Target, bacterial D,D-heptose 1,7-bisphosphate phosphatase: MRPAIFIDRDGTINTYIPHLTKPESLSLIAGSGEAIAKLNKAGFVVIVITNQSVISRGLLTEAGLQKIHKKLRDMLFMHKAVIDRIYFCPHHPDYGEHRICNCRKPSPGLIQQAIQDHGIDVKKSVVIGDNITDIKAGWAAGCSAALVLTGLGKQMLSKMDKNATNKLAYIGDNLLDVANQILKKNVVD

Starting minibinder: MKLSKKEKKVLKKFRKKLKKTKRPFRVLREAKKVIFETKNDEFARLLYNLGMARYDELERERRKQ

The predicted pose of the binder on its target:
Amino acid sequence: MRPAIFIDRDGTINTYIPHLTKPESLSLIAGSGEAIAKLNKAGFVVIVITNQSVISRGLLTEAGLQKIHKKLRDMLFMHKAVIDRIYFCPHHPDYGEHRICNCRKPSPGLIQQAIQDHGIDVKKSVVIGDNITDIKAGWAAGCSAALVLTGLGKQMLSKMDKNATNKLAYIGDNLLDVANQILKKNVVD
Amino acid sequence: MKLSKKEKKVLKKFRKKLKKTKRPFRVLREAKKVIFETKNDEFARLLYNLGMARYDELERERRKQ
């Protein structure tokens, strides 16, 4: 079984933009490429887990989302960084046909699917995101969780109580900072 | 570009593996193995581009099902 890093997309890898619908609007947060490349070289499976309600809101098709994700992969490869798989939830409780699902974060459904698909060692795996929904999804799946202070992270940290904050395995200024902390503490065979 | 004999062997083996690989995520898993073993950035980019072309082909086939 293999250790994984589950990473949120918006506000963690790329700059947060409300309802991102155009590939040209995609911009990497500084250090994201280097972070993912380091995690690749350390032997982690790198998996993106993202809520994409722009689809249920009718603002973007799945084909459009694939174009955004192709752009994201190409931008990351400029740093020799590779994402193994991107999982997304298109649903929202207020929009579309599927108002109830088991895949929208904070549900662990997509993480659980990725664990099965890739043979993941949950106890050696970390979920990284800028939102409490990422953290809760990771904990519910049995992973450690890390908060980045990019995107919504500073706002989320100020809202977390002491027990939740103490349970976080890592807090970092950005994805690169969290990746460096993980690598100092862990060596993957 | 001009490839060494070793790089030509790696490329041939990788193309055969890509043809046999039927799930998109396994394509990227296989591509990483060969990309991270080379110090030649141009070759790494060629391997990545081939992997992504196969990945895109398989994703299109999955959506038609």

All structures and effects on binding described here are computed predictions, not measurements.

The first trial changes binder Arg62 to Tyr, and we would expect this variant to bind more strongly than the starting design. Arg62, in the binder's third helix, holds a positive charge close to target Arg85. The neutral tyrosine packs against that arginine instead, probably replacing a repulsion with a useful contact. The change is kept.

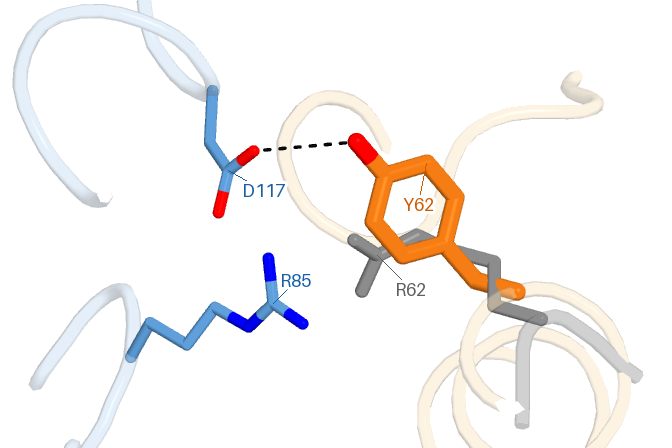
Arg62 to Tyr near target Arg85 and Asp117, with the old binder laid onto the new pose, the old side chain in gray, the new one in orange and target residues in blue. Here and below, any dashes link polar atoms that lie close in one sampled model; the text counts only contacts that most of the models share.

With the change of Phe36 to Val, predicted binding suffers relative to the best design so far. In the second helix, Phe36 rests against target Asn40, while valine touches both Asn40 and Lys41. Contacts shift elsewhere too: binder Lys32 gains a hydrogen bond to the backbone of target Phe44, but the losses, including a salt bridge from binder Glu59 to target Arg85, may outweigh the gains. Phe36 stays.

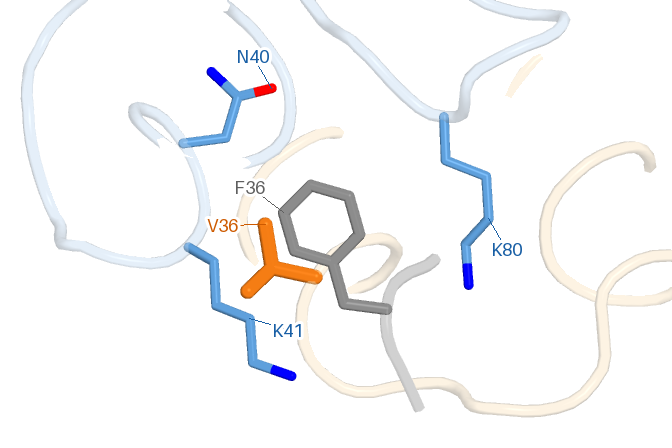
Phe36 to Val beside target Asn40, Lys41 and Lys80.

By prediction, changing Met52 to Trp would make binding far weaker. Methionine in the third helix lies against target Arg73, whereas the variant cannot be placed on the target with confidence. The rigid indole may be too bulky for a space that suits a flexible chain. Met52 is retained.

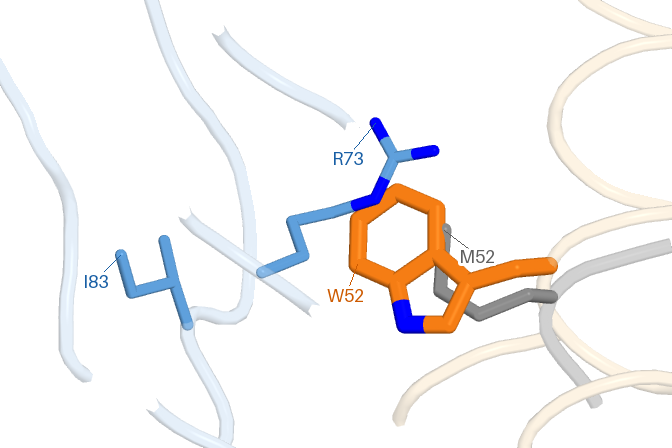
Met52 to Trp with target Arg73 and Ile83.

For the Arg29 to Tyr variant, we would expect much stronger binding than for the best design so far. Arg29, in the second helix, presses against the similarly charged target Arg2. Tyrosine keeps that contact without the charge, reaches target Val45 and Asp84, and hydrogen bonds to the backbone of target Gly43, while its own backbone bonds to Asp84. The backbone of binder Phe25 also gains a hydrogen bond to target His118. This closer fit plausibly explains the gain, even though binder Arg26 now approaches Arg2. Tyr29 is carried forward.

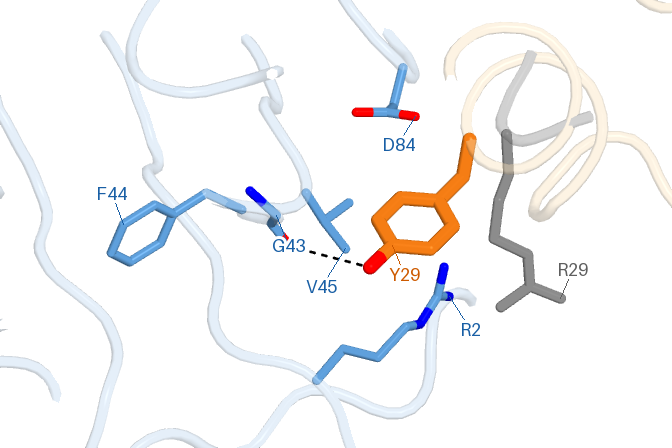
Arg29 to Tyr among target Arg2, Gly43, Phe44, Val45 and Asp84.

On changing Pro24 to Glu, modelled binding suffers badly. The loop proline only grazes target Arg85, and glutamate forms a salt bridge with it. However, binder Phe25 loses its hydrogen bond to target His118, and binder Tyr29 loses its contacts with target Gly43 and Val45. Proline's restricted backbone may position these neighbours, a role apparently worth more than the new ion pair. Pro24 stays.

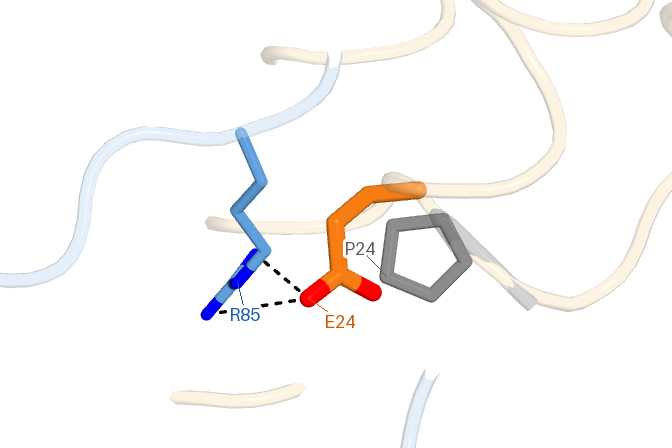
Pro24 to Glu next to target Arg85.

The change of Tyr55 to Trp would, as computed, make binding much weaker. Tyr55, in the third helix, leans on target Arg85, and no reliable bound arrangement emerges with tryptophan. The larger ring system may not fit, and the change is discarded.

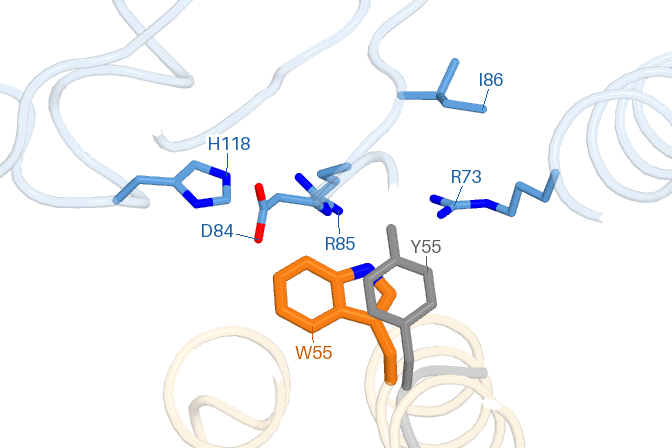
Tyr55 to Trp, laid onto the earlier design's pose, near target Arg73, Asp84, Arg85 and His118.

For Tyr55 to Phe, the expected binding is far weaker than that of the best design so far. Phenylalanine preserves the ring that meets target Arg85, yet its complex is uncertain. Only the hydroxyl is removed, which suggests a polar role that the packing contact alone does not explain. Tyr55 is retained.

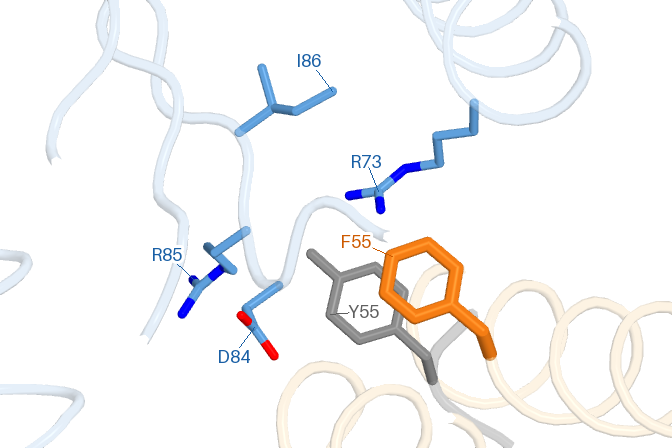
Tyr55 to Phe with target Arg73, Asp84, Arg85 and Ile86.

With Glu59 to Ile, predicted binding falls sharply. Glu59, one turn along the third helix from Tyr55, forms a salt bridge with target Arg85. Isoleucine cannot pair with that charge, which may be why the variant has no well-defined position on the target. The change is dropped.

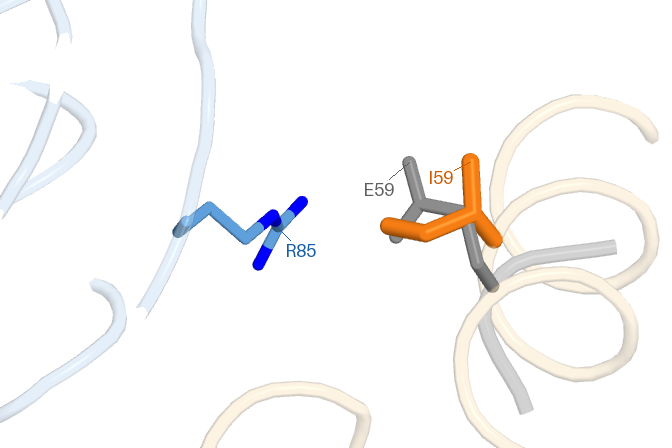
Glu59 to Ile beside target Arg85.

Changing Phe25 to Asp is predicted to make binding far weaker. From its loop, Phe25 contacts target Arg85, Asp117 and His118, of which the small, charged aspartate reaches only His118. Binder Arg23 gains a hydrogen bond to the backbone of Asp117, but binder Tyr29 loses its bonds to target Gly43 and Asp84 and its contact with Val45. The ring seems to help seat this whole region, and Phe25 stays.

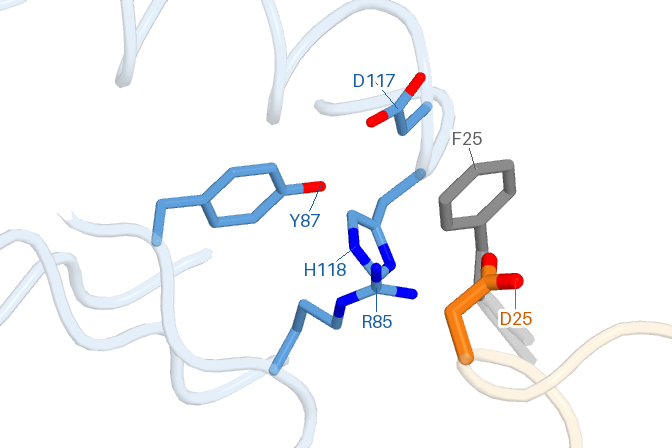
Phe25 to Asp among target Arg85, Tyr87, Asp117 and His118.

For the Tyr55 to Arg variant, we would expect binding well below that of the best design so far. Packing against target Arg85 gives way to a positive charge near target Arg73, a likely source of repulsion. Binder Phe25 and Tyr29 also lose their hydrogen bonds to the target, and a new one from the backbone of binder Thr38 to target Lys80 apparently does not compensate. The change is not kept.

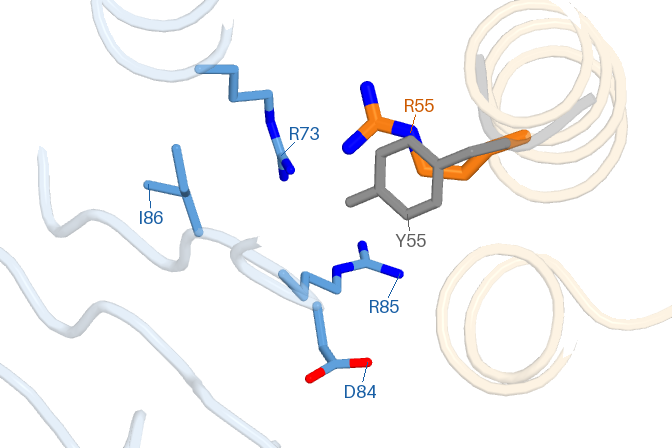
Tyr55 to Arg near target Arg73, Asp84, Arg85 and Ile86.

On changing Tyr48 to Glu, computed binding suffers greatly. Tyr48, in the third helix, covers target Phe77 and Val82, while the variant yields no dependable complex. Burying a carboxylate against these nonpolar side chains would probably cost hydration with little in return. Tyr48 stays.

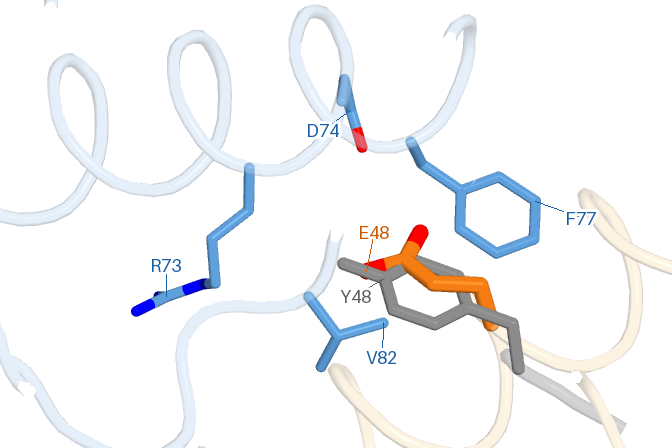
Tyr48 to Glu with target Arg73, Asp74, Phe77 and Val82.

By prediction, Glu59 to Asp would make binding stronger. Aspartate preserves the salt bridge to target Arg85 with a side chain one methylene shorter, and binder Tyr55 switches from packing against that arginine to hydrogen bonding with it. The shorter acid may arrange this polar cluster better, although binder Arg63 now brings a like charge near Arg85. Asp59 is carried forward.

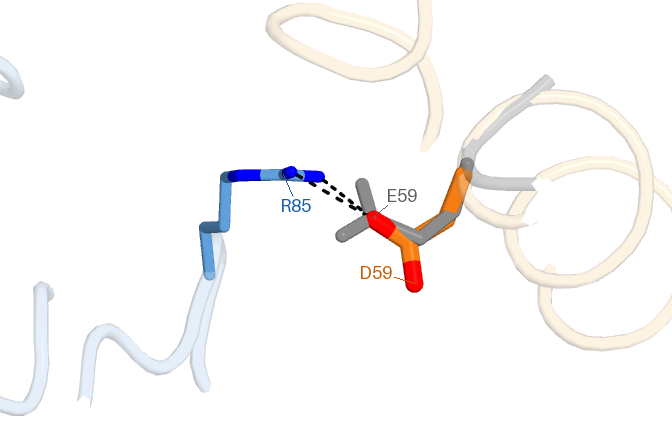
Glu59 to Asp next to target Arg85.

Phe36 to Val is tried again, now alongside Tyr29 and Asp59, and we would expect stronger binding than for the best design so far. Phenylalanine here touches target Asn40, Lys41 and Lys80, and valine keeps Asn40 and Lys41. Binder Lys32 gains a hydrogen bond to the backbone of target Phe44, and the backbone of binder Thr38 gains one to Lys80, while binder Leu28 and Tyr29 lose some packing. Unlike in the earlier attempt, the salt bridge from position 59 survives, so the intervening changes may let the binder settle around the smaller side chain at less cost. Val36 is kept.

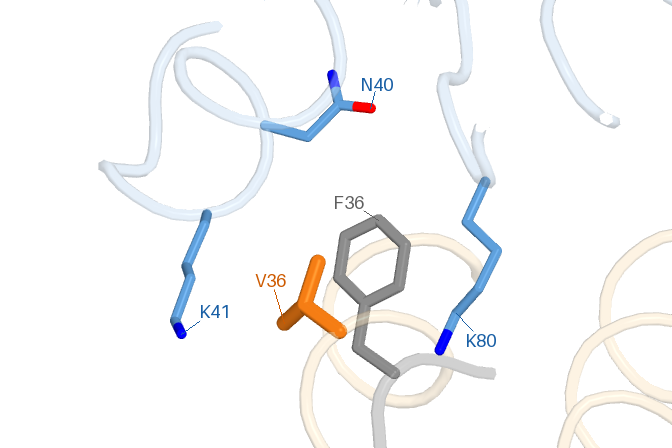
Phe36 to Val with target Asn40, Lys41 and Lys80.

With Asp59 to Asn, modelled binding drops steeply. Asparagine is about the size of aspartate but lacks the charge for a salt bridge to target Arg85, and the variant's placement is unreliable. Together with the isoleucine result, this points to a need for negative charge here. Asp59 stays.

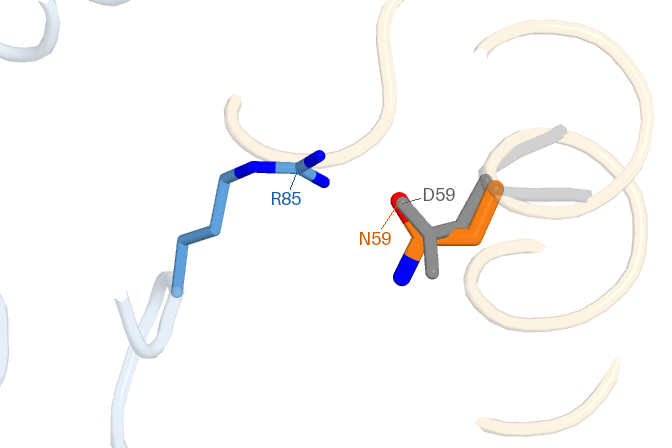
Asp59 to Asn, laid onto the earlier design's pose, beside target Arg85.

Repeating Tyr48 to Glu on the updated design would, as computed, make binding far weaker. The ring that lies against target Phe77 and Val82 is removed, and again no trustworthy complex results. This patch appears to prefer the aromatic residue in either background, and Tyr48 is retained.

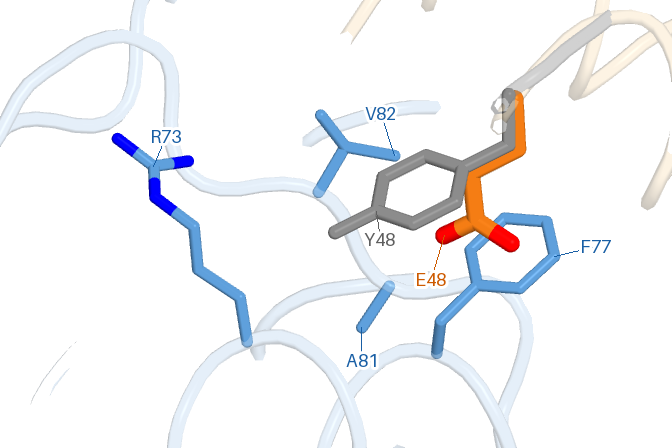
Tyr48 to Glu, laid onto the earlier design's pose, near target Arg73, Phe77, Ala81 and Val82.

The best design overall combines Arg29 to Tyr, Phe36 to Val, Glu59 to Asp and Arg62 to Tyr. Its interface is modelled with confidence, and its predicted binding is far stronger than that of the starting design.

Final minibinder: MKLSKKEKKVLKKFRKKLKKTKRPFRVLYEAKKVIVETKNDEFARLLYNLGMARYDELDREYRKQ

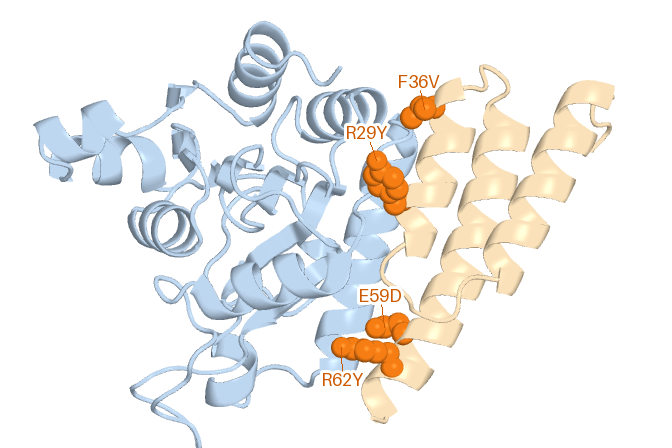
The whole final complex, with the target in pale blue, the binder in pale orange and the side chains that differ from the start as orange spheres.

The predictions favor a binder that meets this target's arginines with aromatic or well-placed acidic side chains. Tyrosine at binder position 29 suits target Arg2 and the nearby backbone. Around target Arg85, the preferences are tyrosine at 55, an acid at 59 (Asp ahead of Glu) and tyrosine over arginine at 62, although Tyr62 is not among the final contacts. Binder Phe25 against target His118 and binder Tyr48 against target Phe77 and Val82 supply aromatic packing, with Pro24 and Met52 also worth preserving. Binder Lys32 and Asp41 form salt bridges with target Asp84 and Lys80, respectively, but no trial tests them. Valine at 36 is favored only once Tyr29 and Asp59 are present. The predictions disfavor arginine facing target Arg2, Arg73 or Arg85, acids at binder positions 24, 25 and 48, tryptophan at 52 or 55, and loss of either the hydroxyl at 55 or the charge at 59.